# Designing a nanobody against an Hpt domain-containing protein

The target is an Hpt domain-containing protein from Acetobacteraceae.

Target sequence: MSAIDPEIAGQLATDLPRDVFRTIVQTFEVDLARLVSEMIAAVKANDLEEYRRGAHGLAGAAGAIGARDLERAARRAMDPKDQTPPVTMIRDIGSLAQAALTELSALAREG

Starting nanobody, numbered sequentially along the chain: QVQLQESGGGLVQAGGSLRLSCAASGNTYSLQLMGWYRQAPGKEREFVAAILYLGNAFYADSVKGRFTISRDNAKNTVYLQMNSLKPEDTAVYYCASLGTKYWGQGTQVTVSS

Modelled complex:
């Protein structure tokens, strides 16, 4: 299973100039890494409000590039009614983000 | 589904300015990467500008320095400020939710010399 929805990735690659597509992918890589790092820091600080704010940003970024599993995990993390411990969510999110970043890097090279 | 409605097009003299708006509505969270495309008669549709939810903007080389894309996330609205307009900018401008195949109806921009 791919971490990046191939229909969304394919549509973006078709609809954008190659250099713009690569720049957008690179921006997503930076944003995903930053947001996950911020969420980790928020969990360590026991700051649930900042954790959920980071999750909201991550869900948006993941959805835009078709990282559907990452998007779903982020949406659970932003939901205050979800009972999953933040430490568990961060572990899952970290794994999903790494898979998405690996595929984004490959897409940027193929473009 | 996402619905996109452009406005702000019109007739303007070369060197002038226009501001396009794209109001987004519908039951989707696919508004994270929004953008503008344009199509002149007899030509293929071309990318103009895109903007991420967090504000990062991307431009085609032909419009860099003249056009500015922005968004108001509270209103789900994306804007394209077009300055220093040239006759070559004449086209139907389409708002799009990139990656989702949702497009607006288009708004005509005509730049006279």
């Amino acid at each position: 299973m791919s971490a990046i929805d191939p229909e969304i990735a394919g549509q973006l690659a078709t609809d954008l100039p190659r250099d713009v597509f690569r720049t957008i992918v690179q921006t997503f890589e930076v944003d995903l890494a930053r947001l996950v790092s911020e969420m980790i820091a928020a969990v360590k600080a026991n700051d649930l409000e900042e954790y959920r704010r980071g999750a909201h940003g991550l869900a948006g970024a993941a959805g835009a590039i078709g990282a559907r599993d990452l998007e779903r995990a982020a949406r659970r993390a932003m939901d205050p009614k979800d009972q999953t411990p933040p430490v568990t969510m961060i572990r899952d999110i970290g794994s999903l983000a790494q898979a998405a970043l690996t595929e984004l890097s490959a897409l940027a090279r193929e473009g | 589904q996402v619905q996109l409605q452009e406005s702000g097009g019109g007739l303007v003299q070369a060197g002038g300015s226009l501001r396009l708006s794209c109001a987004a509505s519908g039951n989707t969270y696919s508004l994270q990467l929004m953008g503008w495309y344009r199509q002149a008669p007899g030509k293929e549709r071309e990318f103009v500008a895109a903007i991420l939810y967090l504000g990062n903007a991307f431009y085609a080389d032909s419009v860099k320095g003249r056009f500015t894309i922005s968004r108001d996330n509270a209103k789900n609205t994306v804007y394209l400020q077009m300055n220093s307009l040239k006759p070559e900018d004449t086209a139907v401008y389409y708002c799009a939710s990139l990656g989702t195949k949702y497009w607006g109806q288009g708004t005509q921009v005509t730049v006279s010399s």

Every structure and change in binding described here is a computed prediction, not a measurement.

1. How is Q32S/Y53L expected to bind relative to the starting design, our baseline? Likely comparably, so the baseline stays. In CDR1, serine keeps glutamine's packing against target G60 and A64 and adds a hydrogen bond to the G60 backbone. Position 53 in CDR2 only grazes the target with either side chain, while binder K101 loses contact with target Q11.

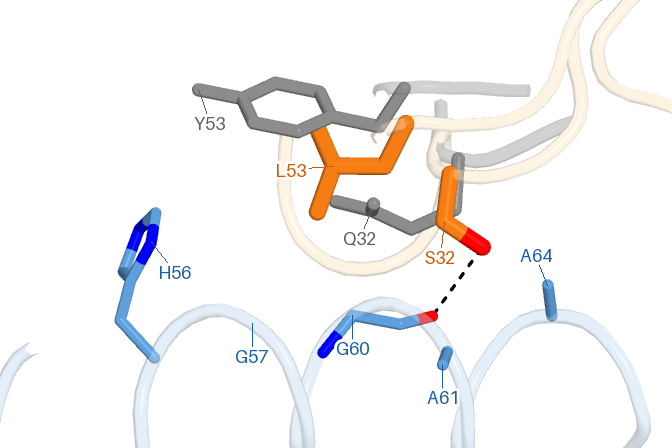
Q32S/Y53L near target H56, G57, G60 and A64, with old side chains gray, new ones orange and target residues blue. Only one of the repeated predictions is pictured each time, with dashes for its possible hydrogen bonds; the text goes by what most predictions agree on, which may be fewer bonds.

2. What does Q32D do to complex formation? It is predicted to leave it about unchanged, and the edit is set aside. Aspartate rests on target G60 and A64 as glutamine does, and binder L52 picks up target T27. A negative charge appears to offer little against these small, uncharged residues.

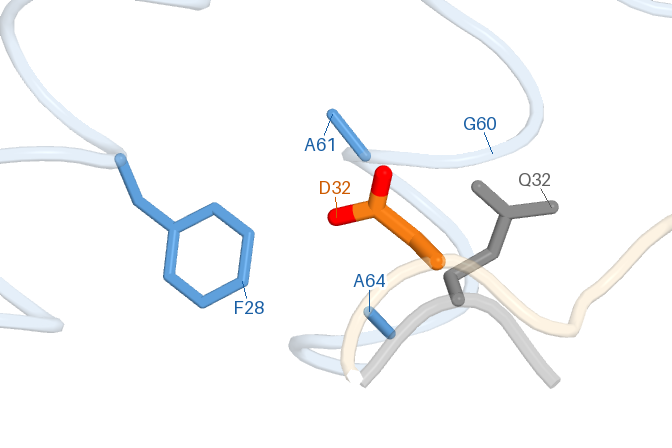
Q32D beside target F28, G60, A61 and A64.

3. Does Q32E/G99N bind better than the baseline? No, predicted binding is on a par, and neither edit is kept. Glutamate adds contact with target G63 and a salt bridge to target R75, but approaches the target's negative E71. In CDR3, asparagine replaces a scarcely engaged glycine, touching target A64 and hydrogen bonding to the G63 backbone. Repulsion may offset these gains.

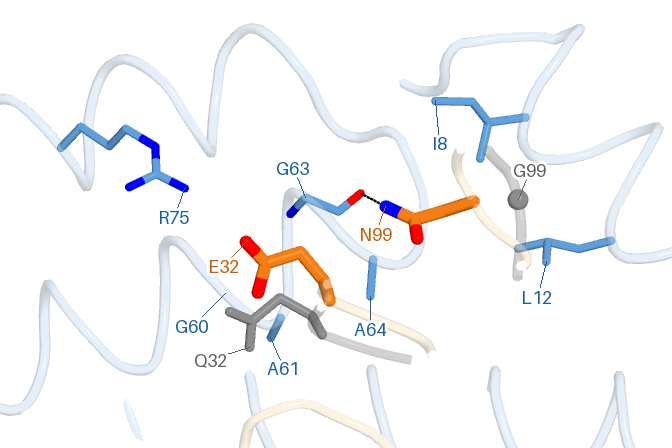
Q32E/G99N among target I8, L12, G60, G63, A64 and R75.

4. What binding should we expect from Y53L/F58L/G99R? It is likely to be greatly impaired, so the baseline stands. Beforehand, binder F58 in CDR2 lies across target T23, I24 and T27, while binder Y53 and G99 make only glancing contact. The edited nanobody cannot be placed reliably on the target, leaving no new contacts to interpret and no single edit to blame.

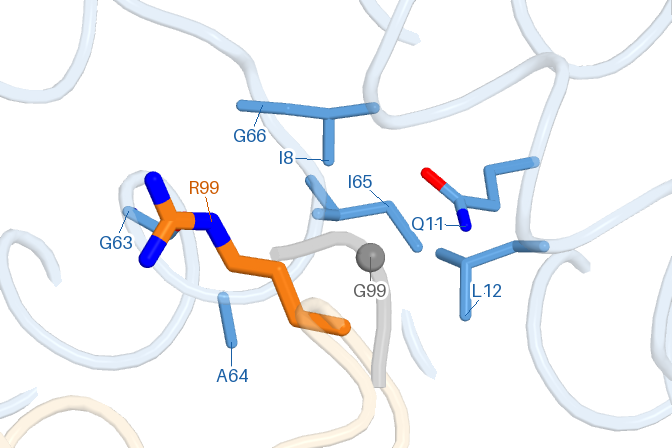
G99R near target I8, Q11, L12, G63 and A64.

5. How does Y59V/G99Y affect complex formation? It is predicted to be disfavored, and the pair is dropped. Valine gives up binder Y59's faint contact with target V20. The new Y99 reaches target I8, L12 and A64 and hydrogen bonds to the A64 backbone, but binder Q32 and Y37 lose packing on target G60 and D15, respectively. The ring may fit at a cost elsewhere, though the valine could also be responsible.

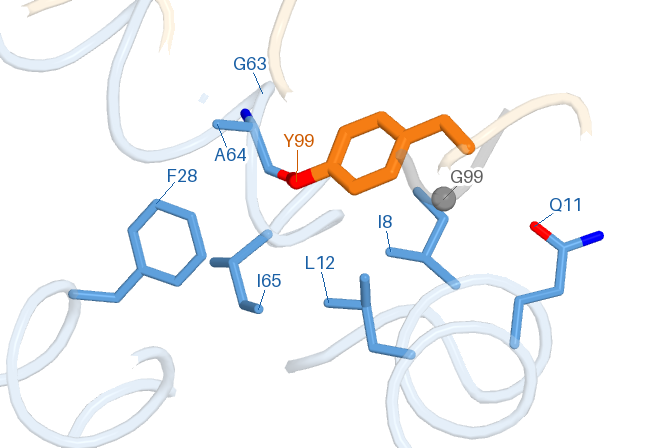
G99Y near target I8, Q11, L12, G63 and A64.

6. Is binding improved by Y53T/F58Y? No, it is predicted to decline, and the baseline holds. Threonine loses binder Y53's light touch on target H56, and binder K101 leaves target Q11. Tyrosine at 58 covers target T23, I24 and T27 just as phenylalanine does, so the contacts do not clearly explain the decline.

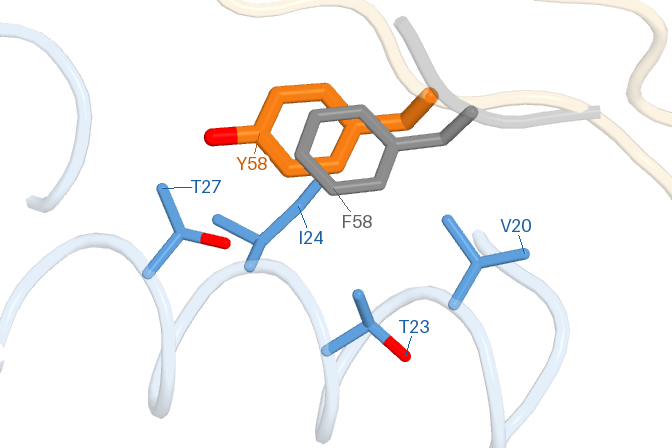
F58Y against target V20, T23, I24 and T27.

7. How should Q32Y compare with the baseline? Binding is expected to improve, and this design becomes the baseline. Tyrosine retains target G60 and A64 and extends to target F28 and A61. Small residues leave a helix surface open, which plausibly suits a flat ring better than the serine, aspartate or glutamate tried earlier. Binder Y29 and L52 also gain target G60 and T27, respectively, while binder K101 loses target Q11.

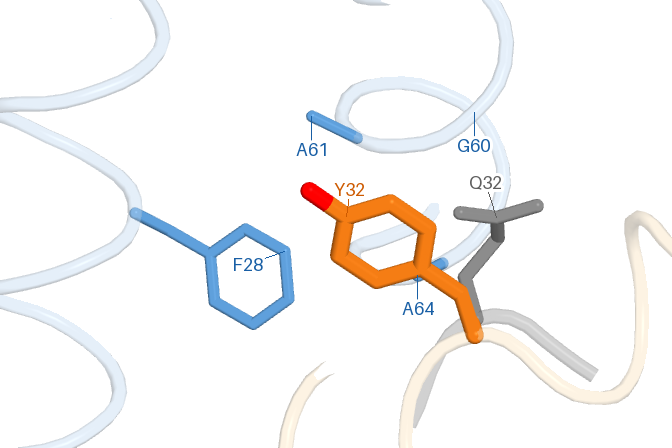
Q32Y beside target F28, G60, A61 and A64.

8. What happens to complex formation with Y29S/G99R? It is predicted to be favored, and both edits carry forward. Binder Y29 leans on target G60 and R75; the smaller serine sits against target G60 and G63 and hydrogen bonds to the A59 and G60 backbone. Where glycine offers little, arginine contacts target I8 and A64, bonds to the G63 backbone, and uses its own backbone to bond to target Q11, though it nears the target's positive R68. Binder K101 regains target Q11, and binder Y37 loses packing on target D15. Neither edit earns sole credit, but design 4 evidently does not rule out G99R.

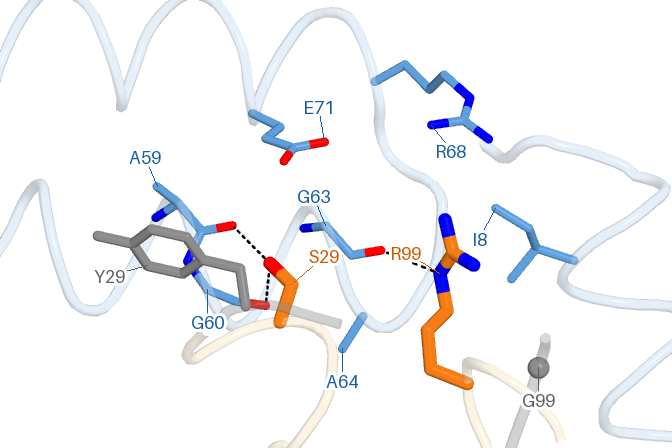
Y29S/G99R among target I8, A59, G60, G63, A64 and R68.

9. Does L33T/F58K/K101L improve on the baseline? No, predicted binding falls sharply, and the edits are discarded. In the baseline, binder L33 meets target I24, binder F58 covers target V20, T23, I24 and T27, and binder K101 meets target Q11. No dependable arrangement emerges for the new complex. Putting polar and charged groups against a largely nonpolar patch is one possible cause.

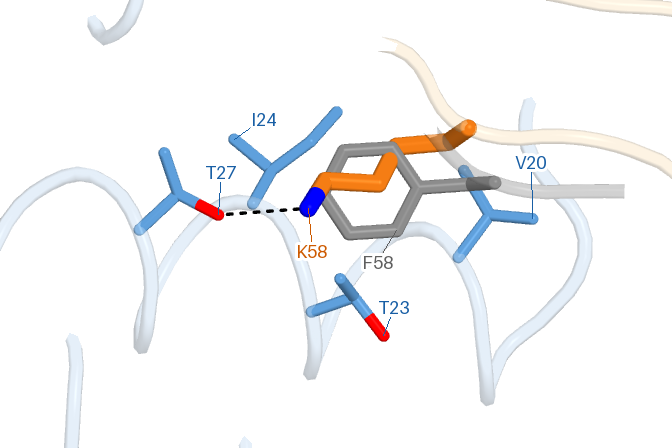
F58K near target V20, T23, I24 and T27.

10. What is the expected outcome of F58V/R99V? Binding is likely much weaker, so neither edit stays. V58 no longer reaches target T27. V99 touches target I8, L12 and A64 but lacks arginine's hydrogen bonds. Binder S29 also loses its bonds to the target backbone and binder T28 leaves target G60, although binder N56 gains a hydrogen bond to target D31. The shorter side chains may unsettle the wider fit.

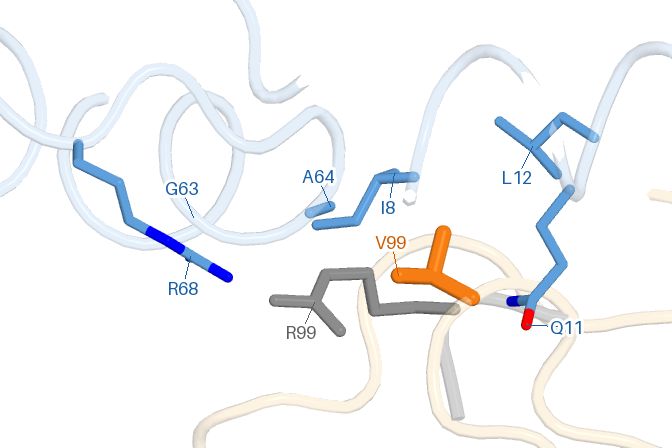
R99V near target I8, Q11, L12, G63, A64 and R68.

11. How does K101R influence complex formation? It is predicted to be favored, giving a new baseline. This CDR3 arginine keeps lysine's contact with target Q11 and adds a salt bridge to target D15. Since the charge is unchanged, the benefit probably comes from arginine's longer reach and its broad tip, which pairs well with a carboxylate.

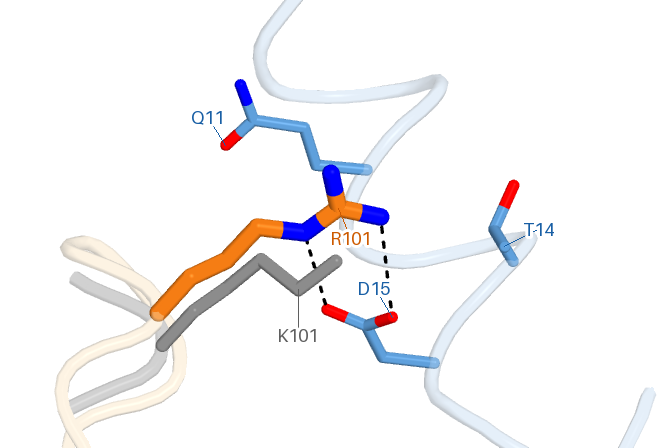
K101R beside target Q11, T14 and D15.

12. Does S29A strengthen binding? No, computed binding is about level, and serine stays. Alanine keeps contact with target G63 but cannot hydrogen bond to the backbone of target A59 and G60. Those bonds apparently bring little net benefit, perhaps because serine must give up water to form them.

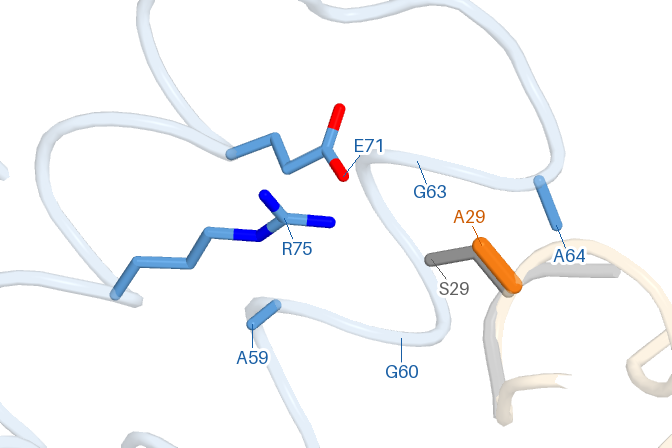
S29A near target A59, G60, G63, E71 and R75.

13. Where should T28E/L52T/N56S stand relative to the baseline? Its predicted binding is improved, and it becomes the baseline. In CDR1, threonine touches target G60, whereas glutamate also reaches target H56 and A59 and forms a salt bridge with target R75. In CDR2, the smaller T52 and S56 retreat from target T27, and T52 from target F28 too. Binder S29 trades its hydrogen bond to target G60 for one to E71, binder Y32 bonds to target D31, and binder L33 gains target F28. The salt bridge may contribute, but no design isolates it.

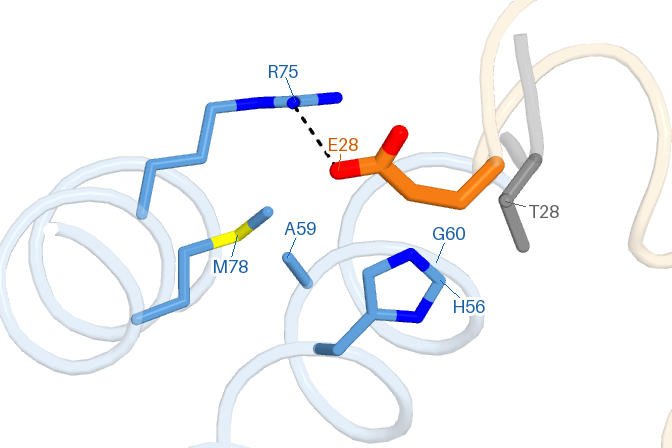
T28E beside target H56, A59, G60, R75 and M78.

14. What does Y32H mean for complex formation? It is predicted to be essentially unaffected, and tyrosine is retained. Histidine covers the same target residues, F28, G60, A61 and A64, without the hydrogen bond to target D31. This suggests that the flat ring matters more than the hydroxyl.

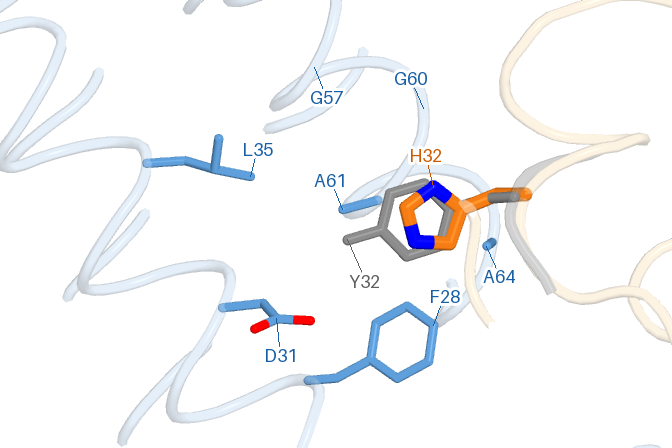
Y32H among target F28, D31, G60, A61 and A64.

15. Does Y32R/T52R bind more tightly than the baseline? No, modelled binding declines steeply, and both edits are dropped. R52 turns a marginal contact into a salt bridge with target D31. R32 gains target G63 and a bond to the A59 backbone, but loses target F28, A61 and D31 and approaches the target's positive R75. Binder E28 and S29 also shed contacts, though binder L33 gains target L12. Losing the ring and disturbing CDR1 plausibly outweigh the gains.

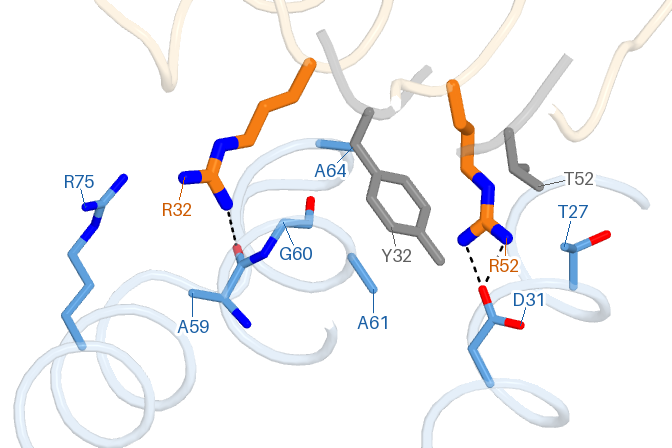
Y32R/T52R among target T27, D31, A59, G60, A64 and R75.

16. How is R101P expected to fare? Binding is likely impaired, so arginine stays. Proline still touches target Q11 but loses the salt bridge to target D15. Binder L98 also leaves target L12, while binder Y37 gains packing on target D15. The missing bridge fits the lesson of design 11, and proline's rigid backbone may add a cost.

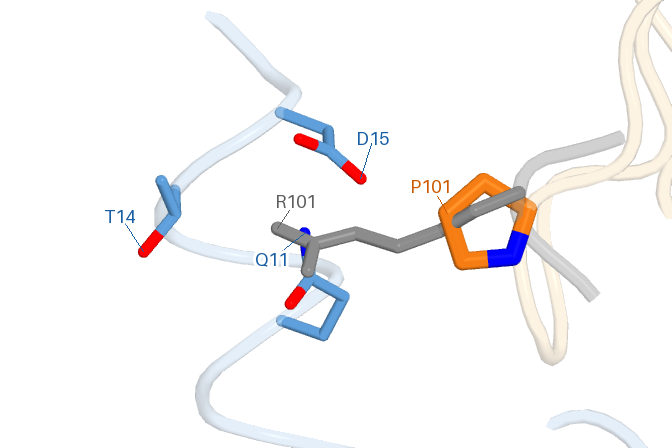
R101P beside target Q11, T14 and D15.

The best design overall is design 13, which carries T28E/Y29S/Q32Y/L52T/N56S/G99R/K101R. It is predicted to bind far better than the start, with a confidently modelled interface.

Final sequence: QVQLQESGGGLVQAGGSLRLSCAASGNESSLYLMGWYRQAPGKEREFVAAITYLGSAFYADSVKGRFTISRDNAKNTVYLQMNSLKPEDTAVYYCASLRTRYWGQGTQVTVSS

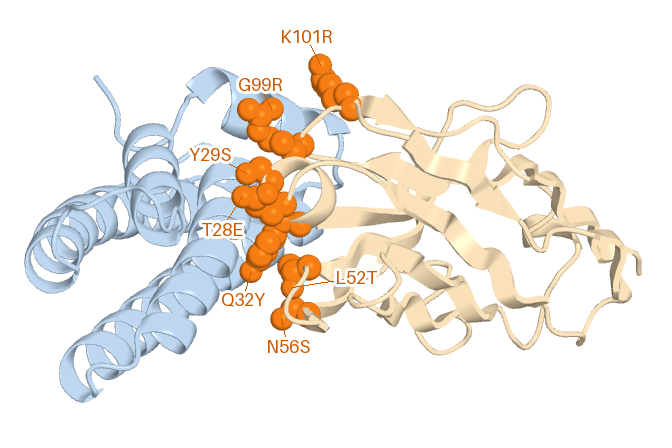
The whole final complex, with the target pale blue, the binder pale orange and side chains that differ from the start as orange spheres.

For this target, the predictions favor a flat ring at binder position 32, tyrosine or histidine, against target F28, G60, A61 and A64. They also favor arginine at binder 101, paired with target D15. Single edits support both choices. Grouped edits suggest glutamate at binder 28 facing target R75, a small residue at binder 29, where serine and alanine perform alike, and arginine at binder 99 reaching the backbone of target G63.

The favored design also keeps nonpolar packing from binder L33, F47, L54, F58 and L98, with framework Y37 bonded to the backbone of target D15. Every design replacing binder F58 fares worse, although each includes other edits, so phenylalanine is the prudent choice. The predictions also discourage proline at binder 101 and arginines together at binder 32 and 52, where a new salt bridge comes with the loss of established packing.